How does an antibody grip a surface where small and oily helix side chains, exposed backbone and charges of both signs all lie close together? Each calls for different chemistry. That was the problem posed by this site on a thiamine-binding protein from Actinomycetota, shown here as a sequence that may be just one domain.

Target: MIVEIQVLPSPAGTPGGRWEHVEAALTLIKGSGLSYEVGPMGTSIEGEPDELWPLLRRVHEATLASGAEGVISVVKISESRLDERRTTMAQLVGPWRS

Starting antibody Fv: VH: QVQLVQSGAEVKKPGSSVKVSCKASGGSIRTFSISWVRQAPGQGLEWMGWILPKYSFTNYAQKFQGRVIITADESSNTAYMELNSLKSEDTAVYYCAKREISTSFTSSDSDFLAFDIWGQGTMVTVSS VL: DIVLTQTPLSLPVSLGDQASISCRSSQSLLNSNGNNRLHWYLQKPGQSPKLLIYKASNRASGVPDRFSGSGSGTDFTLKISRVEAEDLGVYFCSQYSGNFRTTFGAGTKLELK

The predicted pose of the binder on its target:
Amino acid sequence: MIVEIQVLPSPAGTPGGRWEHVEAALTLIKGSGLSYEVGPMGTSIEGEPDELWPLLRRVHEATLASGAEGVISVVKISESRLDERRTTMAQLVGPWRS
Amino acid sequence: QVQLVQSGAEVKKPGSSVKVSCKASGGSIRTFSISWVRQAPGQGLEWMGWILPKYSFTNYAQKFQGRVIITADESSNTAYMELNSLKSEDTAVYYCAKREISTSFTSSDSDFLAFDIWGQGTMVTVSS
Amino acid sequence: DIVLTQTPLSLPVSLGDQASISCRSSQSLLNSNGNNRLHWYLQKPGQSPKLLIYKASNRASGVPDRFSGSGSGTDFTLKISRVEAEDLGVYFCSQYSGNFRTTFGAGTKLELK
């Protein structure tokens, strides 16, 4: 299962760190033990459904817990029913990053 | 070198509470997570929960949910674990341990997630 | 929660023997990037646990090369090529899942015959 999540907290940070609330969310993704990639418009994460669904909830909530007044999250979810049709993030992007 | 130094042994009565401290030196607690792990006499290791002090994020093992409170004080560079409603089964050595968290957000891999530094342990004895 | 099953629970050895300890996970610990989220610790008598092996096969700093880790997915092995007196104690495998929960195996006591 591959997900992409973009968190859009209001505000994005504090006077002490202009991206602090966004960085709180990214810190949870880094600490998850899962493979991830930070992009300009969101972060892609690969794992099993039972790992990713709880993580998505915590990532969304992290900006509010860090002190944001509100958050909008945009989530894309890719999942295949058949294992032989499963494509990894490395297989999707590998030919373009050589 | 990061070191974790814990508070001294405690003897408690059933129904009371204990608060164990874990002071970091050689690095800021903002740069890692602190977990609490206990070991009853002759038993294995049991993870209790963790804190990410920079954001005060916590997660507790289901067994301890509602009885354990993990906190951190960045000004003293110290993490705390409080266990409430103590029972004789809570007699154990309580350890704090850290995991390193990378400061780079450009990595395509998750951080190294093993406990690399452990405190010396704090014996808590619960007896009437 | 992910269950880690260690075998054996007790491993009597003579000094100089090779030792092998198994850890089996109830779920795959393999990430899509090829890393396994499995770690090994040694707890010597009267001491705190210490990290030996991280990500299944990488020795921690200061760990002698007689220790090696192998395996992937659900089955993992810790090997000691030649047991020394300082290697005696309890060995734990451990994992960390994407739900931020840690579990430990029950431990394997390495002891003299």

Nothing here was measured: the structures and every verdict on binding came from computation. H: and L: mark the antibody's heavy and light chains, unprefixed residues are the target's, and numbering is sequential along each chain. At each step, a script applied changes to the running best.

Step 1 combined H:Y55->K with L:R37->H. The tyrosine had rested on helix residues A24 and T27, while the arginine touched G33 and formed a salt bridge with E51. Should this pair be adopted, the prediction went, the target would be held more weakly. No reliable pose emerged, but losing both a flat packing surface and a dependable positive charge was a plausible cause.

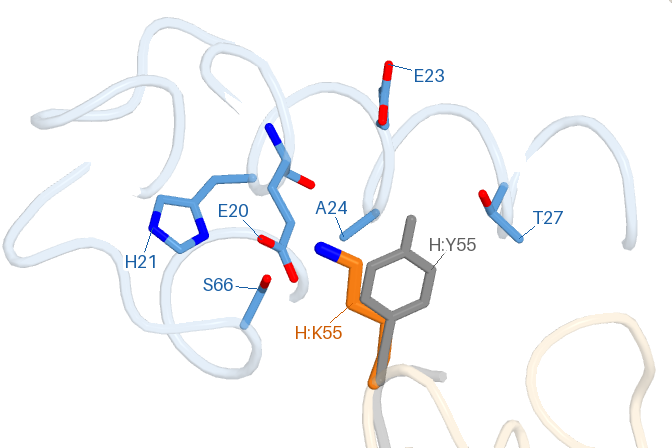
H:Y55->K overlaid on the earlier pose near A24 and T27, with the old side chain gray, the new one orange and target residues blue. These views use one predicted model apiece and draw its polar contacts as dashes; the text goes by what most predictions agree on, which may be fewer bonds.

Step 2 tried H:S102->E and L:F100->Q. The serine had touched K30 and made a backbone hydrogen bond with it; the phenylalanine lay against L28, G31, S32, L55 and R58. Versus the running best, this variant was predicted to be the weaker binder. Its placement was uncertain, though polar glutamine seemed a poor substitute for a ring between leucines.

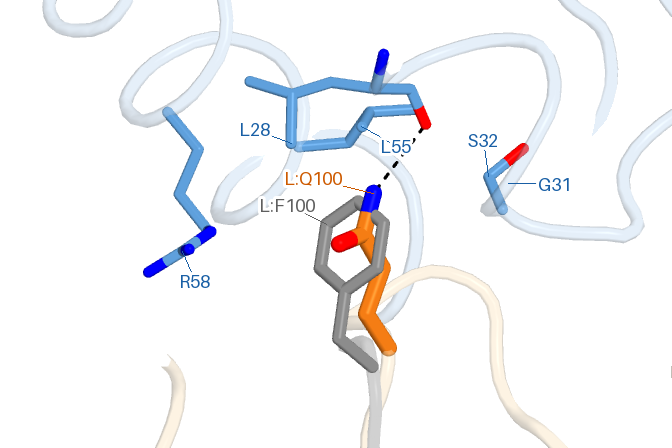
L:F100->Q beside L28, L55 and R58.

Step 3 made H:F57->M, replacing a ring that covered A24, L28, A62 and A65, and L:N31->L, removing a hydrogen bond to the G33 backbone. This pair vs. the running best: equivalent in predicted binding, so it was not kept. Methionine reached only A24 and L28, leucine found L34, and L:S32 stopped packing against E46. The new oily contact may have offset the losses.

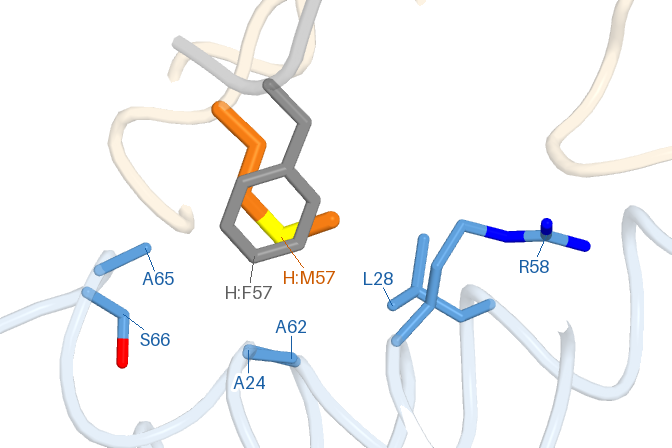
H:F57->M near A24, L28, A62 and A65.

Step 4 paired H:F57->M with L:F100->R, replacing both rings that touched L28. With these changes, the target was expected to be held far more weakly. There was no trustworthy pose to inspect. Since methionine had been tolerated in step 3, suspicion fell on the charge introduced beside L28, L55 and the positive R58.

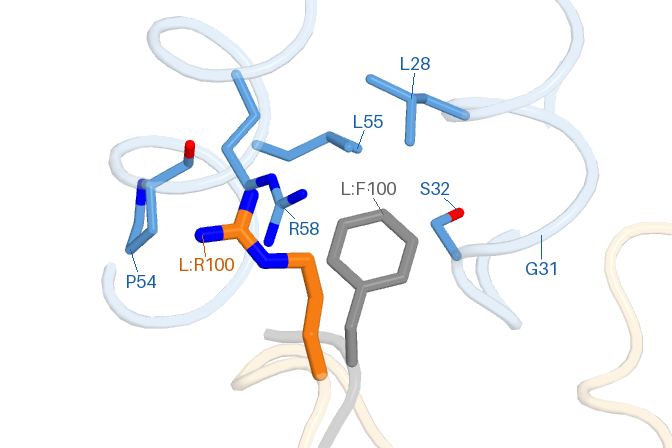
L:F100->R overlaid on the earlier pose near L28, L55 and R58.

Step 5 tried H:D111->Y, where aspartate had touched K30, and H:L113->I, where leucine had covered G31 and G33. The variant was modelled as a weaker binder than the running best. Its pose was unresolved, leaving open whether the lost negative charge near K30 or the altered shapes mattered.

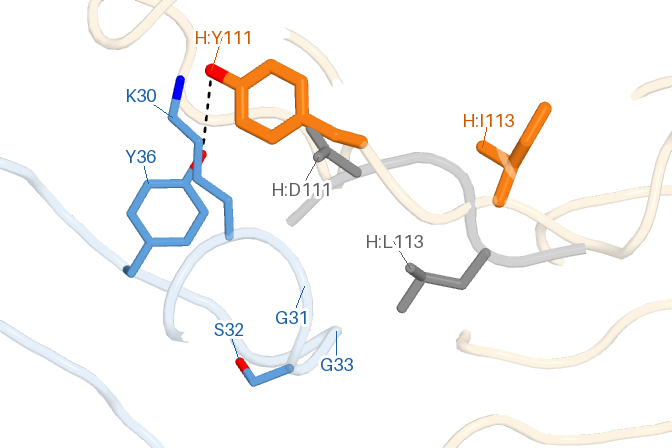
H:D111->Y and H:L113->I near K30, G31 and G33.

Step 6 brought H:S102->Y and H:L113->R to the positions contacting K30 and the two glycines, respectively. Predicted binding vs. the running best: weaker. Again the model could not settle on a placement. Larger side chains may have crowded this stretch, where the glycines invited a close approach.

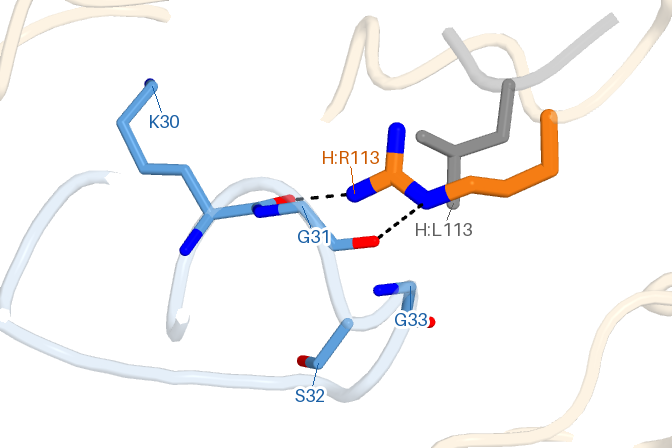
H:L113->R beside K30, G31 and G33.

Step 7 combined H:L52->I, at a residue that only grazed T27, with H:F105->R, at a ring resting on L26. With both adopted, the target was predicted to be held more tightly, and this became the running best. Isoleucine now packed against T27. H:R105 lay against V38 and paired with it backbone to backbone, while H:S107 did the same with Y36. The heavy chain's third loop, CDR-H3, thus ran along a target strand, a likely source of the gain, although neither change was tested alone.

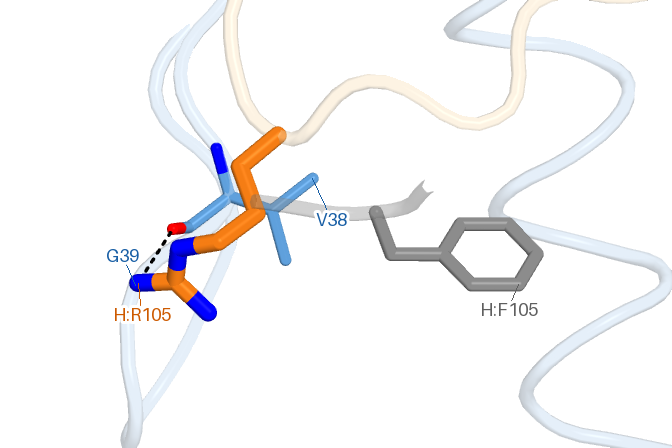
H:F105->R beside V38 and G39, with the old binder overlaid on the new pose.

Step 8 made H:F57->W, H:T58->N, H:S107->T and L:S32->T. The old residues had, in order, covered A24, L28 and A62; made a backbone hydrogen bond with R58; paired with Y36; and hydrogen-bonded to S35 and E46. Versus the running best, the variant was the weaker binder in the model. Tryptophan added T27 and L:T32 held on to S35, but the pose shifted, H:N58 and H:T107 had no lasting contacts, and the V38 pairing vanished. Releasing the strand probably outweighed the extra helix coverage.

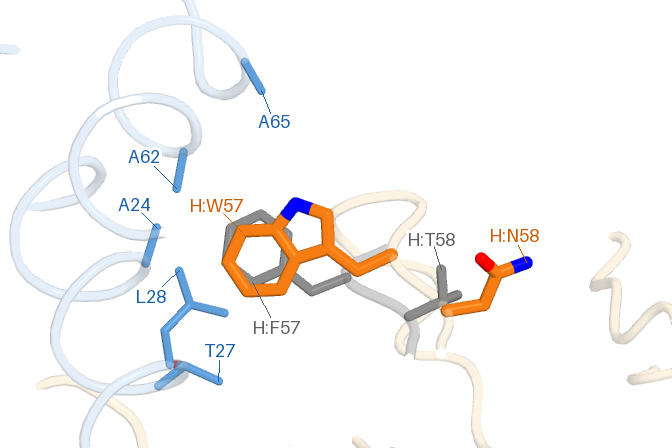
H:F57->W and H:T58->N near A24, T27, L28 and A62.

Step 9 tried H:S102->D and L:Y96->N. Serine had hydrogen-bonded to Y36, and tyrosine had covered G31 and G33 while bonding to the G31 backbone. This pair vs. the running best: weaker, by prediction. Aspartate gained a salt bridge with K30, but asparagine hardly reached G33, and in the shifted pose H:R105 left V38 for W19 and L26. The salt bridge apparently could not repay those losses.

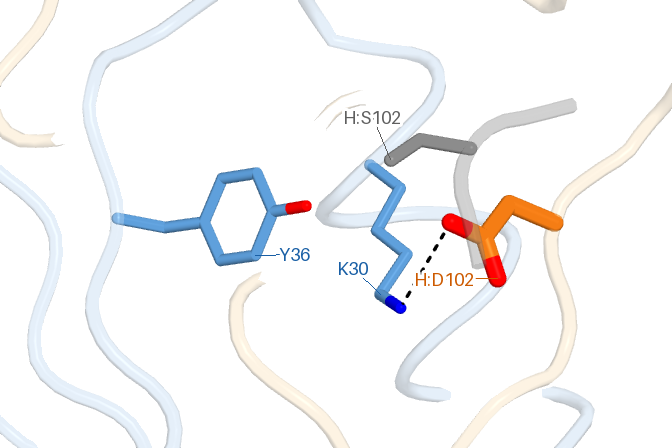
H:S102->D beside K30 and Y36.

Step 10 made H:R105->E, at the residue paired with V38, and H:T106->K, at its neighbor touching E37. Together they were expected to hold the target more tightly, and they entered the running best. Glutamate kept the V38 backbone pairing despite the charge reversal, and lysine packed on E37. Attraction to E37 may have helped, but no salt bridge appeared, and the contacts did not clearly explain the gain.

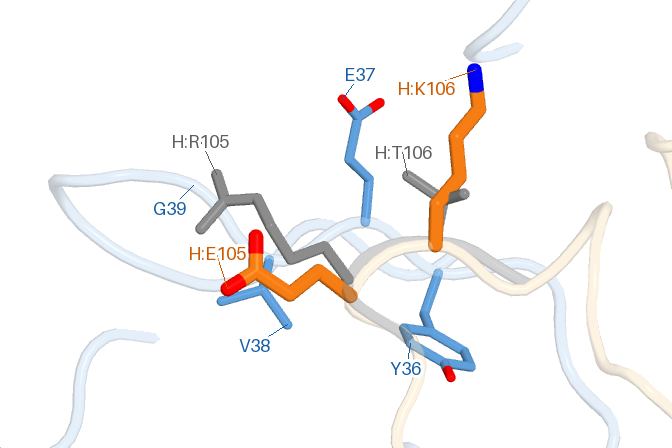
H:R105->E and H:T106->K along Y36, E37 and V38.

Step 11 tried H:S102->P, removing the hydrogen bond to Y36, and L:N99->S, at a position with no stable target contact. The variant was predicted to bind far more weakly than the running best. Proline touched K30 and L:S99 stayed out of contact, while H:S104 lost its backbone bond to Y36 and H:E105 left V38. In this combination, the loop seemed unable to stay on the strand.

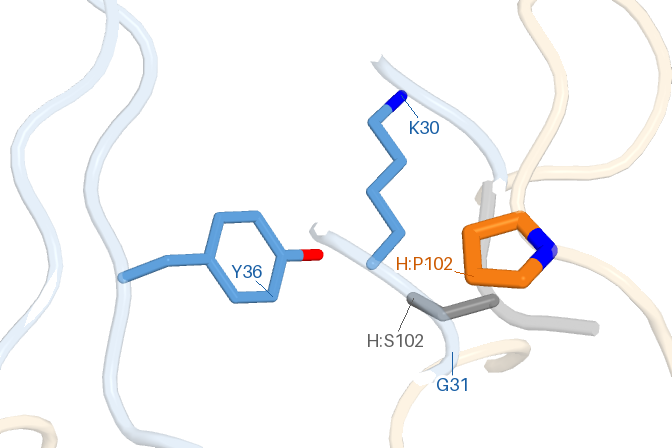
H:S102->P near K30, G31 and Y36.

Step 12 combined H:T58->E, H:E105->D, H:S107->N and L:S32->E. The original residues had bonded to R58, V38, Y36, and S35 and E46, respectively. Computed binding vs. the running best: far weaker. No credible pose was found. Placing glutamate beside E46 may have caused repulsion, but the blame could not be apportioned.

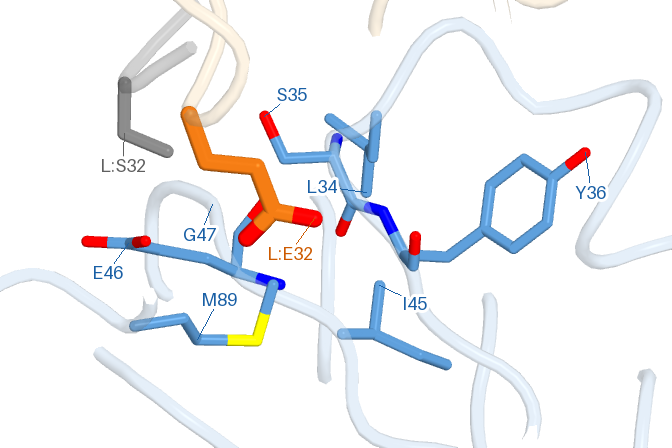
L:S32->E overlaid on the earlier pose near S35 and E46.

Step 13 made H:I101->L, where isoleucine packed on T27, along with H:E105->D, H:S107->R and L:S32->H, at the contacts to V38, Y36, and S35 and E46. Were these adopted, the modelled hold on the target would be weaker. Leucine only brushed T27, H:D105 moved to K30, and histidine kept S35 but not E46. H:R107 formed a salt bridge with E37, yet sat near the like-charged R97, and the L:R37 bridge to E51 broke. The backbone pairings with Y36 and V38 were gone, probably a costly trade.

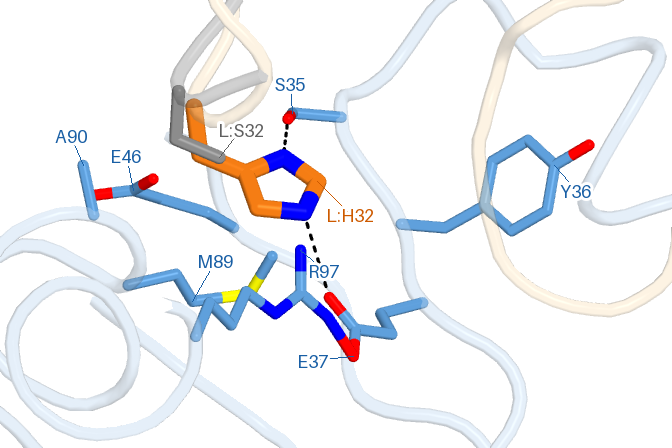
L:S32->H near S35, E37 and E46, with the old binder overlaid on the new pose.

Step 14 tried H:Y55->V and H:F57->L, replacing rings that together covered A24, T27, L28 and A62. Versus the running best, this was predicted to be a far weaker binder. Valine still reached A24 and T27, plus E23, but leucine touched only L28. H:K54 gained a salt bridge with E23, yet the shorter side chains likely filled the helix surface too poorly.

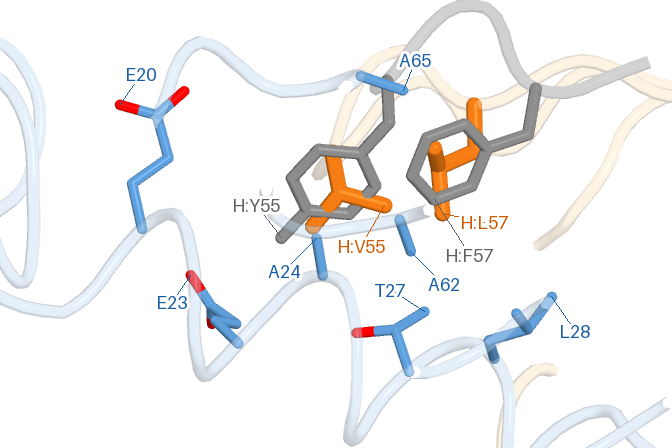
H:F57->L and H:Y55->V near A24, T27, L28 and A62.

Step 15 paired H:S104->Y, at a backbone hydrogen bond to Y36, with H:L113->Q, at a contact with G33. This pair vs. the running best: far weaker in the prediction. Tyrosine found no steady partner, and glutamine scarcely met G33. The strand pairing slipped by one residue, with H:K106 taking V38 and H:S108 taking Y36, and H:I101 left T27. The alignment of the pairing seemed to matter, beyond its mere presence.

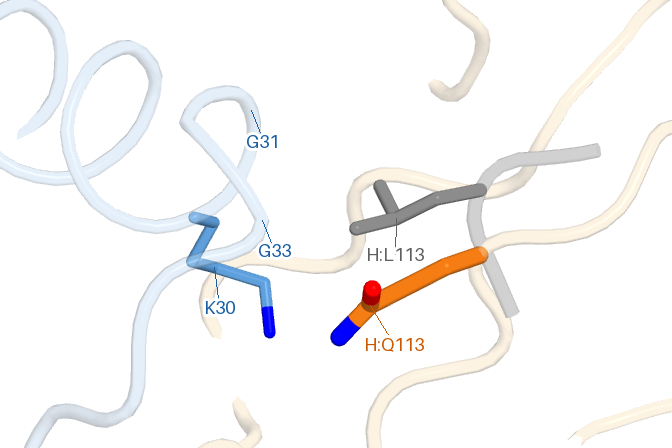
H:L113->Q near K30, G31 and G33.

Step 16 made H:N59->D, at a residue skimming R58, and L:F100->R, at the ring against L28, L55 and their neighbors. With these in place, the target was expected to be held far more weakly. Aspartate formed a salt bridge with R58, but arginine abandoned the leucines and only grazed E51, which also lost its bond to the L:G98 backbone. As in step 4, the missing ring was the likely culprit.

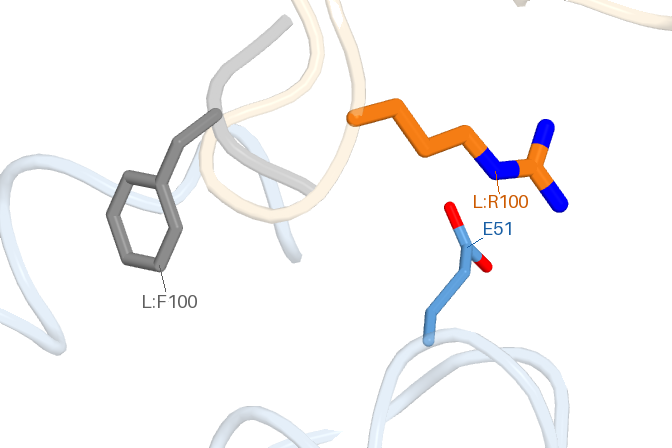
L:F100->R near E51, with the old binder overlaid on the new pose.

Step 17 combined H:I29->F and H:F112->Y, both without steady target contacts, with H:S102->P and H:E105->R, at the residues bonded to Y36 and V38. Versus the running best, the variant was predicted to be the stronger binder, and it was kept. Proline packed on K30, arginine preserved the V38 pairing, and the two aromatics remained off the target. Unlike in step 11, proline coexisted with the strand contacts, so its effect seemed to depend on its surroundings. No single change could be credited.

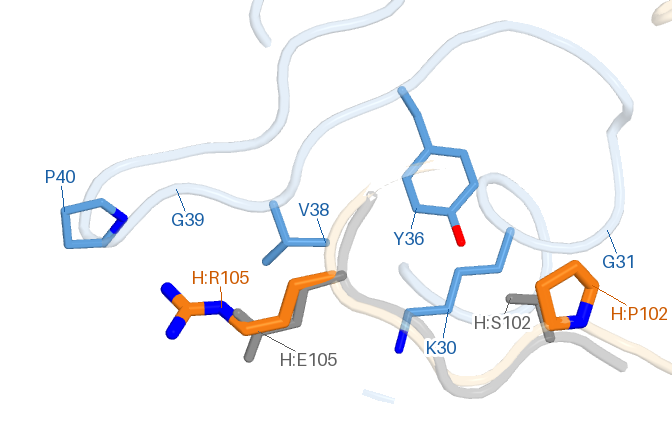
H:E105->R and H:S102->P near K30, Y36 and V38.

That variant was the best overall, predicted to bind far better than the start, with moderate confidence in its interface. It carried H:I29->F, H:L52->I, H:S102->P, H:F105->R, H:T106->K and H:F112->Y, with the light chain unchanged.

Final design: VH: QVQLVQSGAEVKKPGSSVKVSCKASGGSFRTFSISWVRQAPGQGLEWMGWIIPKYSFTNYAQKFQGRVIITADESSNTAYMELNSLKSEDTAVYYCAKREIPTSRKSSDSDYLAFDIWGQGTMVTVSS VL: DIVLTQTPLSLPVSLGDQASISCRSSQSLLNSNGNNRLHWYLQKPGQSPKLLIYKASNRASGVPDRFSGSGSGTDFTLKISRVEAEDLGVYFCSQYSGNFRTTFGAGTKLELK

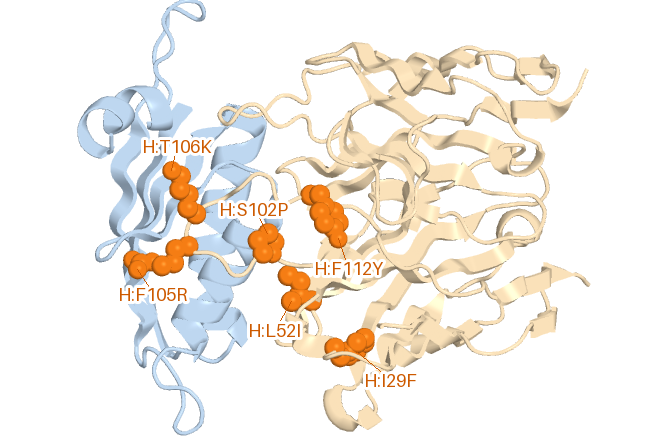
The whole final complex, with the target pale blue, the binder pale orange and side chains that differ from the start as orange spheres.

On the target's strand, the predictions favored CDR-H3 lying with H:105 paired to V38 and a small serine at H:107 paired to Y36, supported by H:S104. Either arginine or glutamate served at H:105, suggesting that backbone position counted for more than charge. Lysine suited H:106 beside E37, despite the nearby R97.

On the helices, they favored broad hydrophobic cover: aromatics at H:55 and H:57 over A24, T27, L28 and A62, isoleucines at H:52 and H:101 against T27, and phenylalanine at L:100 against L28 and L55. Methionine was passable at H:57 in one combination. The polar edge was best served by L:S32 at S35 and E46, L:R37 opposite E51, and L:N31 and L:Y96 bonding to the glycine backbones.

They disfavored polar or charged residues at L:100, shrinking both H:55 and H:57, and bulkier replacements for H:S104, H:S107 or L:S32, though all of these were tested alongside other changes. New salt bridges to E23, K30, E37 or R58 never improved predicted binding when packing or backbone pairing was lost in exchange.